The target is a phosphoesterase with this sequence: MKLMFASDIHGSLPATERVLERFAQSGARWLVILGDVLNHGPRNALPEGYAPAQVAERLNAVATQIIAVRGNCDSEVDQMLLHFPITAPWQQILTQERRLFLTHGHLFGPTNLPALHTGDVLVYGHTHLPVAQQQEGLYHFNPGSVSIPKGGYAASYGILDDNVLSVIALNDQSIIAQVAINS

The starting minibinder has this sequence: MDDLADFLEELVKNGKNEKFIKKFIKLLKNYSKKSKEEGLKAREEVYEELKDIDKELAEEIFDKLKKISKNMKEEDKFLLLYYAAQDLAEIL

In silico complex, binder last:
């Protein structure tokens, strides 16, 4: 199973174009968006090329390939602009081996875990900080922000491929963080 | 944080502008769909309504909006103002 992850887009058109280019190159059929799609957020400066209506148009072109969860900056107006559902506070992808629990990170997260089984994956955003690690029997995965990276990290996205979770720099595709999922 | 968001947050914290702030939030919440034409008309209507309450504050808000959005398309300018009101409502 191959999935691409993007989070905390915050209305950046250049970041969106780069994400979609990486998505087309990845061979993944599904793009998972972990929220904060259009609204820049009051705690952030406007990201480069802020153009939320154009971001919505670009994402809508691949709406049938998008699985999304609601971030803290997402609201009713965003759902009116986006053709894919963005109102779910969390979602789950179930395999025979494990659960991928998808959340933005402001409701559930590393410090407020839902009920998960050993070997499950917590996938979240919100912090704009890349994470790929195993901790206390769970896998923790945050693809970072595609537009407003923090902690001195590059803007980044995520890939699950061949049971490996990777956070990848958007600019040069170097690996920022990585963890192998063991069965 | 952008200059508009900073200015609005200060208005809330200073406590003197409750009528203006409530009207600002109410006006923006009434607009749920934006096209290029509707966004411009909505901004003009919001500006005129706010001027009736406090002309100097309305002018300062829209001057800050103009500065941070000068290279943006019209529909994006309204969304920026809408998001500012939405974010302000969350701290009230």

Every structure and effect described here comes from a computer prediction of the interface, and none has been confirmed by experiment.

What happens when the starting binder, our first template, takes p.Ser32Thr and p.Tyr83His? The mutant comes out about level in the prediction, so the template stays. In the second helix, Thr32 only grazes the target's Val77 and Met80, as serine does. In the C-terminal helix, His83 keeps tyrosine's hydrogen bond to the target's Asp78 and its packing against Leu38, Asn39 and Pro52. The smaller ring gives up Val77 but adds a hydrogen bond to Tyr50, which may be an even trade.

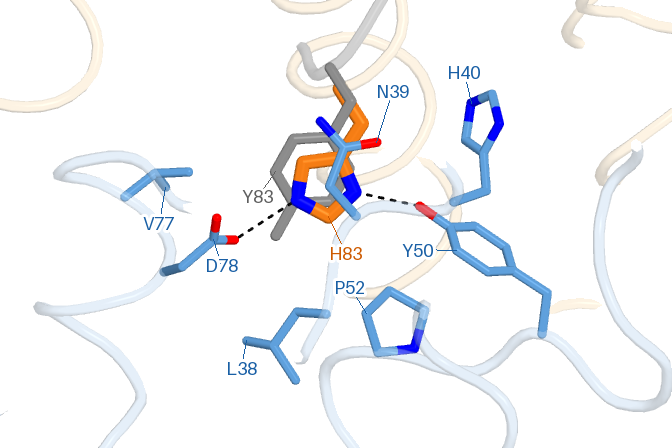
The change p.Tyr83His, with the old side chain in gray, the new one in orange and target residues, including Asn39, Tyr50 and Asp78, in blue. Dashes in these pictures mark polar contacts in a single prediction; the text counts only contacts that most of the models share.

How do p.Ser32Trp and p.Tyr83Lys fare at the same two positions? This mutant is expected to be a weaker binder and is set aside. Trp32 rests against the target's Met80 and Leu81, while Lys83 forms a salt bridge with Asp78 and hydrogen bonds to Ser75 and the Cys73 backbone. However, lysine no longer covers Leu38, Pro52 or Val77. New polar contacts may not repay the loss of a ring here, although the bulky tryptophan could also be responsible.

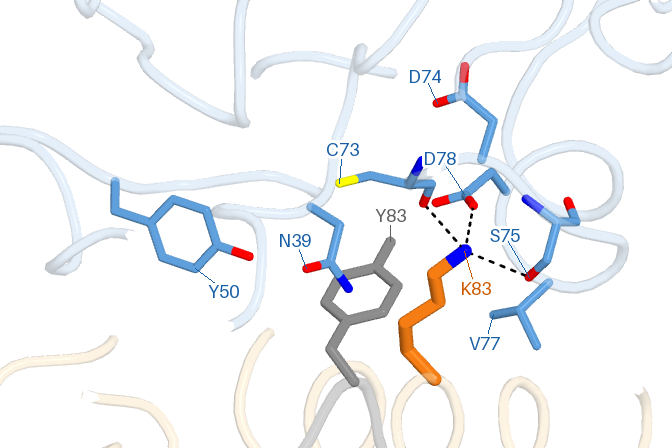
The change p.Tyr83Lys among the target's Asn39, Cys73, Ser75 and Asp78.

What does p.Asp6Glu do in the binder's first helix? It is predicted to weaken binding and is dropped. Neither acid holds a steady contact with the target. Elsewhere, binder Met1 leaves the target's Pro42, Asp2 loses its hydrogen bond to His40, and Ile91 meets Pro42. The effect seems indirect, and the contacts offer no clear explanation.

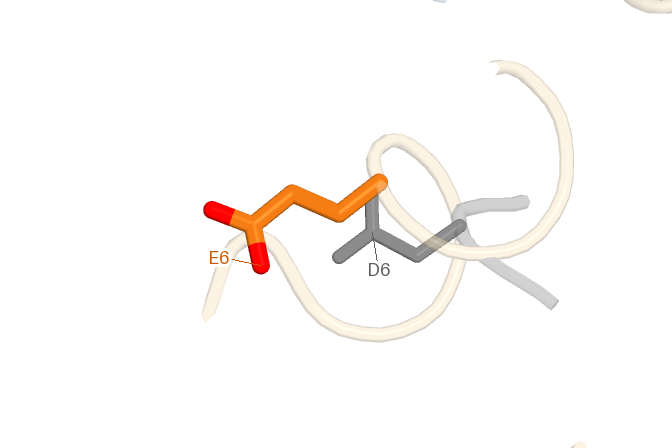
The change p.Asp6Glu, with no target residue near enough to be drawn.

Where does a mutant with p.Glu9Gln and p.Tyr82Phe stand? It comes out ahead in the prediction and becomes the template. In the first helix, Glu9's salt bridge with the target's Arg43 gives way to a hydrogen bond from Gln9 to the Pro42 backbone. Phe82, in the C-terminal helix, lies against the target's Val77 just as tyrosine does, and this nonpolar contact has no obvious need for a hydroxyl. The target's His40 also changes partners, losing binder Asp2 and gaining Leu4 and Asp87. Either change could account for the gain.

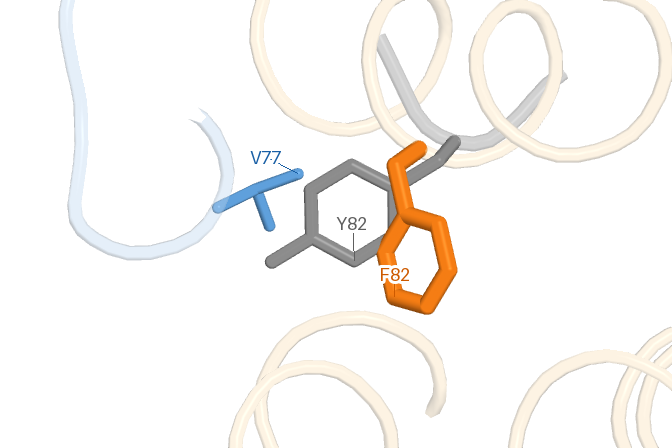
The change p.Tyr82Phe beside the target's Val77.

What follows from adding p.Lys34Leu and p.Leu80Asn to this template? The pair is predicted to weaken binding greatly and is not kept. In the template, the loop residue Lys34 just brushes the target's Met80, and Leu80 in the C-terminal helix lightly touches His40, Leu46 and Tyr50. The mutant has no reliable modelled pose, so its contacts cannot be read. A polar asparagine might suit these largely hydrophobic surroundings poorly, but its effect cannot be separated from that of Leu34.

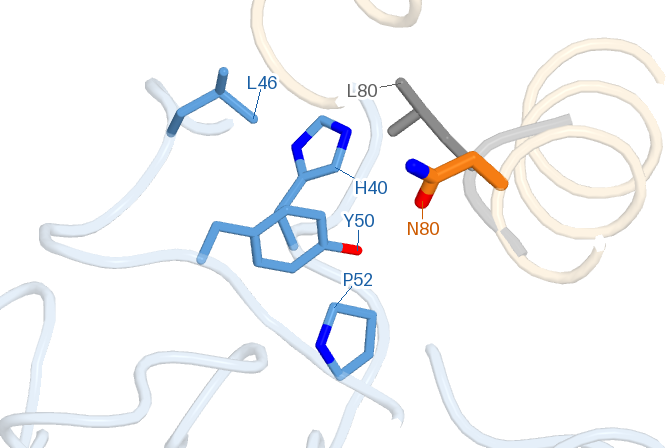
The change p.Leu80Asn near the target's His40, Leu46, Tyr50 and Pro52.

How does p.Ile91Leu, near the binder's C terminus, compare? Predicted binding is essentially unchanged, and the template keeps isoleucine. Both isomers lean on the target's Pro42, which suggests that this contact accepts either branching pattern.

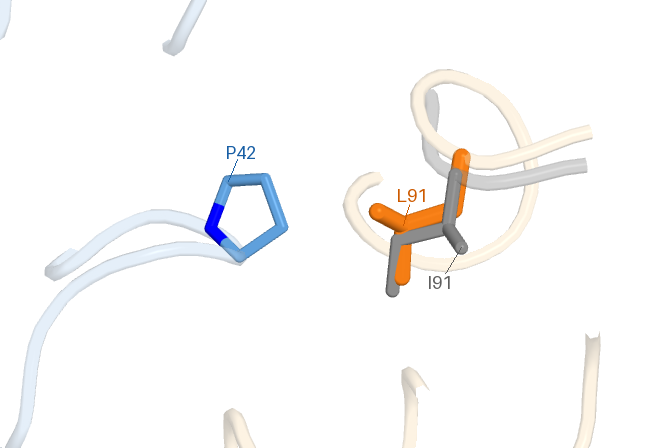
The change p.Ile91Leu next to the target's Pro42.

What is the effect of p.Asp3Glu together with p.Gln86Leu? The mutant falls behind in the prediction and is discarded. Asp3, in the N-terminal loop, sits against the target's Ala45, whereas Glu3 finds no lasting partner. In the C-terminal helix, Gln86 hydrogen-bonds to the target's Ser75 and Cys73 backbone. Leucine's side chain can make neither bond and only skims Asn39 and Ser75. This polar stretch of target loop probably prefers an amide, though both changes remove contacts.

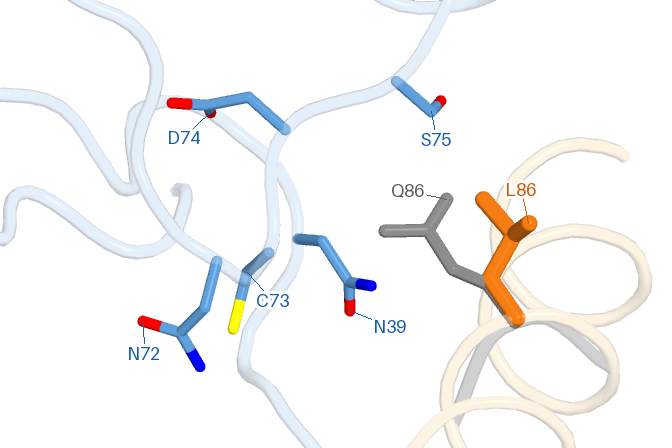
The change p.Gln86Leu facing the target's Asn39, Cys73 and Ser75.

What about p.Leu4Pro combined with p.Leu80Val? The result is expected to be a much weaker binder, so both leucines remain. Leu4, in the first helix, packs against the target's His40, while Pro4 meets Leu46 instead. Val80 settles against Tyr50, one of the residues Leu80 only brushes. Farther off, binder Asp87 loses its hydrogen bond to His40, and Glu90 loses both Pro42 and its salt bridge with Arg43. Proline's rigid backbone or valine's shorter reach may disturb how the binder meets this loop.

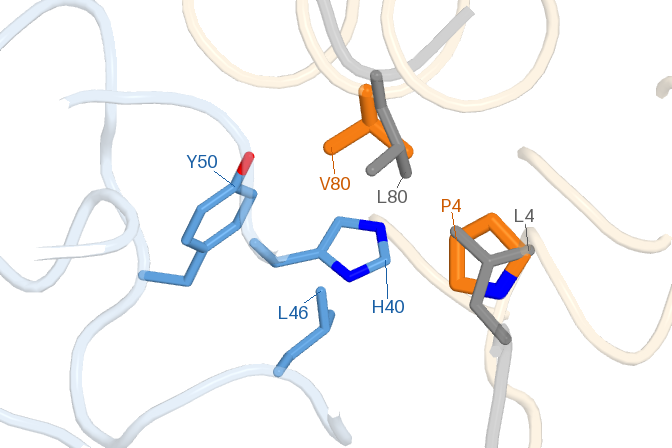
The changes p.Leu4Pro and p.Leu80Val around the target's His40, Leu46 and Tyr50.

How does the binder respond to p.Ala5Leu and p.Asp87Glu? It comes out far behind in the prediction, and the template stands. Ala5, in the first helix, fits against the target's Pro42 and Arg43. Asp87, in the C-terminal helix, hydrogen-bonds to Asn39 and His40 and lies against Gly41 and Pro42. Both changes lengthen side chains that already touch the same loop, so crowding is plausible, but the mutant yields no dependable pose in which to check.

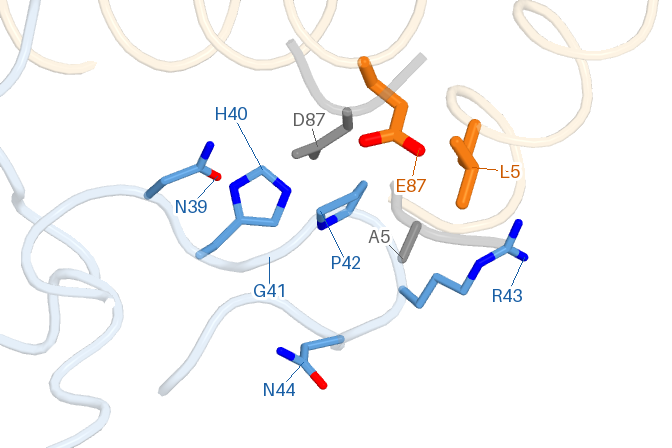
The changes p.Asp87Glu and p.Ala5Leu along the target loop from Asn39 to Asn44.

What do p.Lys33Asn and p.Asp87Ile bring? They are predicted to weaken binding sharply and are left behind. Asn33, in the second helix, reaches the target's Met80, where lysine has no steady contact in this template. Ile87 still covers Gly41 and Pro42 but cannot hydrogen-bond to Asn39 or His40. Losing those bonds is the likelier cause, though the pairing leaves that unproven.

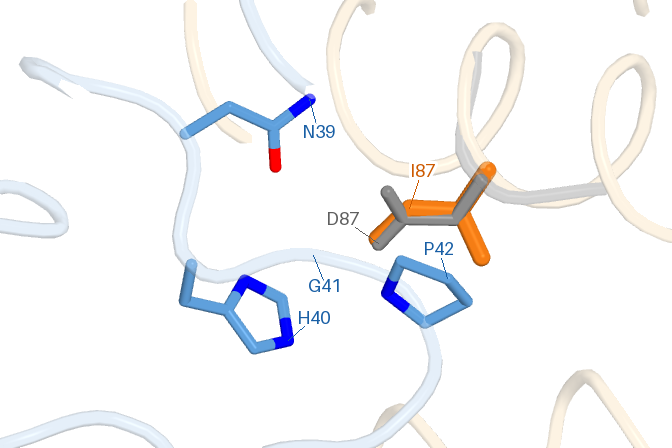
The change p.Asp87Ile against the target's Asn39, His40, Gly41 and Pro42.

How does p.Asp3Glu perform alongside p.Leu80Phe? This mutant is expected to be a weaker binder and is not adopted. Glu3 again lacks aspartate's contact with the target's Ala45. Phe80 presses on His40 and Leu46 more fully than leucine does, but binder Ala5 comes away from Pro42. The larger ring may displace its neighbors, or the fault may lie with Glu3, which now appears in two mutants with weaker predicted binding.

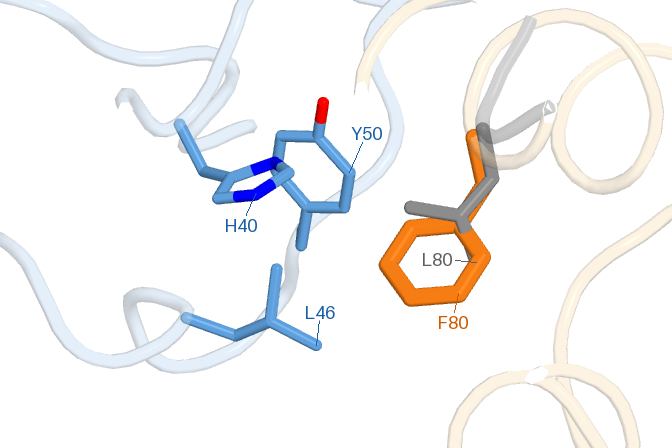
The change p.Leu80Phe near the target's His40, Leu46 and Tyr50.

What happens when p.Lys73Asp is paired with p.Tyr83His? The mutant is expected to be a stronger binder, and both changes enter the template. Lys73, in the loop before the C-terminal helix, scarcely reaches the target's Gln54, and Asp73 has no steady contact. His83 gives up Pro52 but keeps Leu38, Asn39 and the hydrogen bond to Asp78, and adds one to Tyr50. Binder Phe78 and Leu79 now meet the target's Val77, while Gln86 trades its hydrogen bond to Ser75 for packing. Histidine's two ring nitrogens seem well suited to this partly polar site. Still, the earlier His83 mutant comes out level, so the gain may depend on Asp73 or on the other differences between the two.

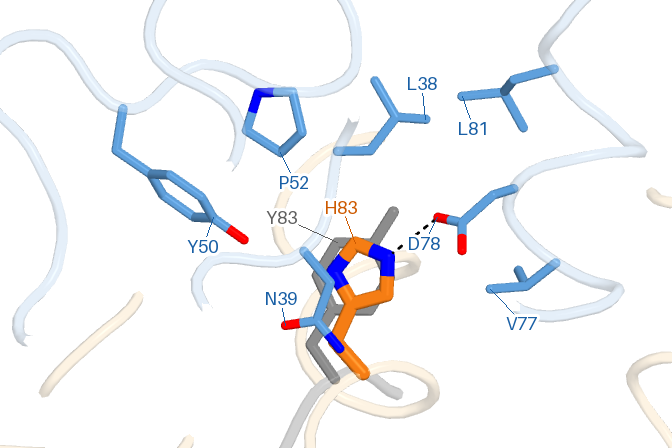
The change p.Tyr83His among the target's Leu38, Asn39, Tyr50 and Asp78.

What does p.Leu4Ser do to the new template? It is predicted to weaken binding greatly, and leucine stays. Leu4 lies against the target's His40, and with serine the binder has no trustworthy pose. This lone change shows that the position matters to the prediction. Together with the Pro4 mutant, it suggests that a sizeable hydrophobic side chain is needed to cover His40 or to support the first helix.

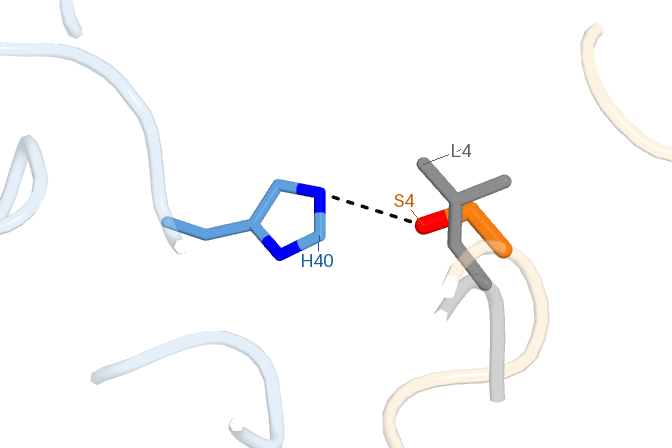
The change p.Leu4Ser beside the target's His40.

How does a mutant carrying p.Asp87Pro and p.Glu90Lys compare? It lands far behind in the prediction and is dropped. Pro87 retains the target's Pro42 but loses Gly41 and the hydrogen bond to Asn39. Glu90, a turn along the helix, packs against Pro42, forms a salt bridge with Arg43 and hydrogen-bonds to Asn72, whereas Lys90 only grazes Asn72. The binder shifts, and its Leu4, Ala5 and Gln9 all lose contacts. Proline probably strains the helix and lysine may repel Arg43, so either could do the damage.

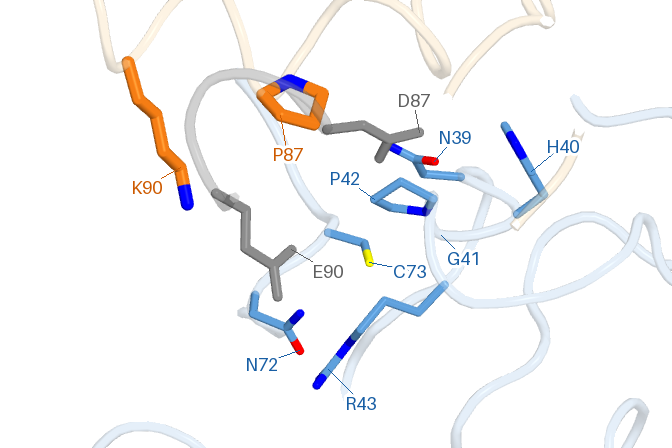
The changes p.Asp87Pro and p.Glu90Lys near the target's Asn39, Pro42, Arg43 and Asn72.

What comes of p.Glu75Tyr with p.His83Phe? The mutant is expected to be a far weaker binder, so neither is kept. At the start of the C-terminal helix, Glu75 touches the target's Ala53 and Leu81, while Tyr75 keeps only Leu81. Phe83 packs against Leu38, Asn39 and Pro52 but cannot hydrogen-bond to Tyr50 or Asp78. Binder Phe78 and Leu79 also leave Val77. Considering tyrosine, lysine and histidine too, position 83 appears to need both a ring and a polar group, although Tyr75 may share the blame.

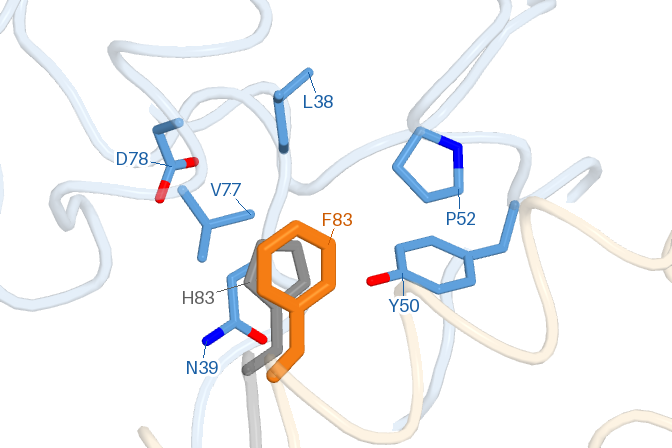
The change p.His83Phe among the target's Leu38, Asn39, Tyr50, Pro52 and Asp78.

What is the effect of p.Asp87Asn alone? It is predicted to weaken binding, and the template retains aspartate. Asn87 keeps the hydrogen bond to the target's Asn39 and the packing on Gly41 and Pro42, and even bonds to His40, so its own contacts do not explain the result. Elsewhere, binder Ala5 loses Pro42, and Phe78 and Leu79 lose Val77. Given the glutamate, isoleucine and proline mutants, a reasonable inference is that both aspartate's charge and its short length matter.

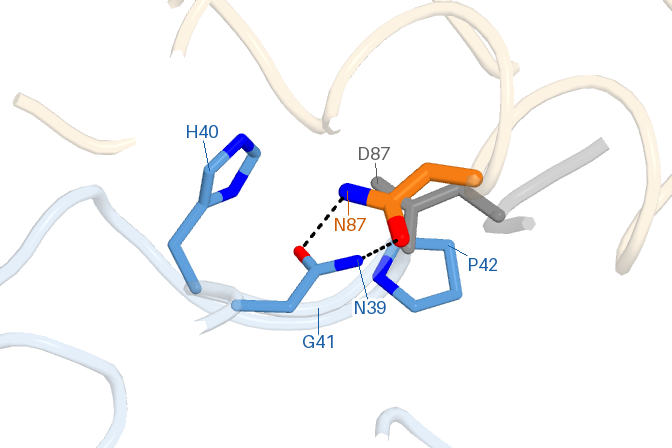
The change p.Asp87Asn against the target's Asn39, His40, Gly41 and Pro42.

How does the same substitution fare at another position, as p.Asp76Asn? This mutant comes out ahead in the prediction and becomes the template. Early in the C-terminal helix, Asn76 preserves aspartate's packing against the target's Ala51 and Pro52 and its hydrogen bond to the Ala53 backbone. It adds a hydrogen bond to Gln54, and binder Asp73 now bonds to Gln54 too. An amide can both donate and accept hydrogen bonds, which probably suits a glutamine partner, and removing the charge may ease repulsion with Asp73.

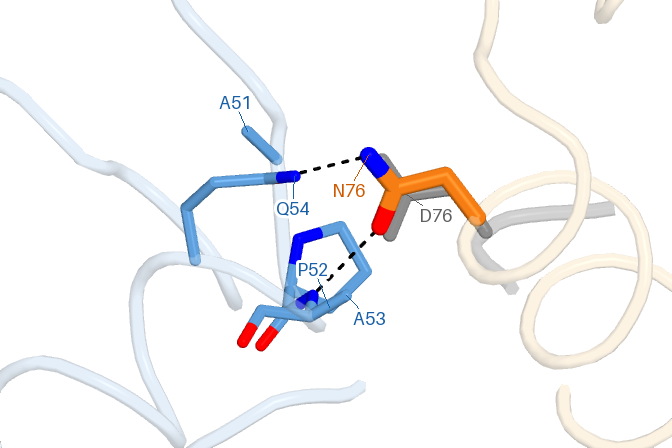
The change p.Asp76Asn beside the target's Ala51, Pro52, Ala53 and Gln54.

That template is the best design overall. It carries p.Glu9Gln, p.Lys73Asp, p.Asp76Asn, p.Tyr82Phe and p.Tyr83His, has a confidently modelled interface, and is expected to be a much stronger binder than the starting design.

Its sequence is: MDDLADFLQELVKNGKNEKFIKKFIKLLKNYSKKSKEEGLKAREEVYEELKDIDKELAEEIFDKLKKISKNMDEENKFLLLFHAAQDLAEIL

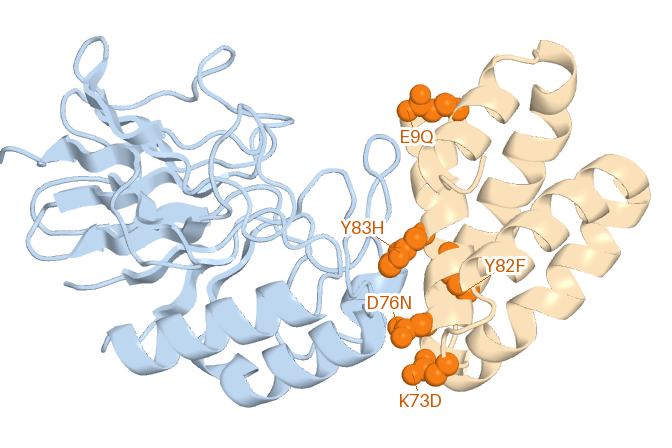
The whole final complex, with the target in pale blue, the binder in pale orange and the side chains that differ from the start as orange spheres.

Against this target, the predictions favor a binder that holds the loop from Asn39 to Arg43 with both its first and its C-terminal helix. That means hydrophobic Leu4 against the target's His40, small Ala5 against Pro42 and Arg43, short, acidic Asp87 bonded to Asn39 and His40, and Glu90 paired with Arg43. Binder Gln9 adds a backbone hydrogen bond at Pro42, where isoleucine or leucine at position 91 supplies packing.

Along the rest of the C-terminal helix, the predictions favor a polar ring at position 83 for the target's Tyr50 and Asp78, an amide at 76 for Ala53 and Gln54, and glutamine at 86 beside Ser75. Nonpolar contacts come from binder Phe78 and Phe82 on the target's Val77 and from Leu79 on Pro52, Ala53 and Leu81.

The clearest things to avoid, each tested alone, are serine at binder position 4, asparagine at 87 and, for unclear reasons, glutamate at 6. Paired changes also argue, less certainly, against proline in the contacting helices, longer side chains at 3, 5 or 87, a positive charge at 90, replacing Leu80, and removing the hydrogen-bonding groups at 83, 86 or 87.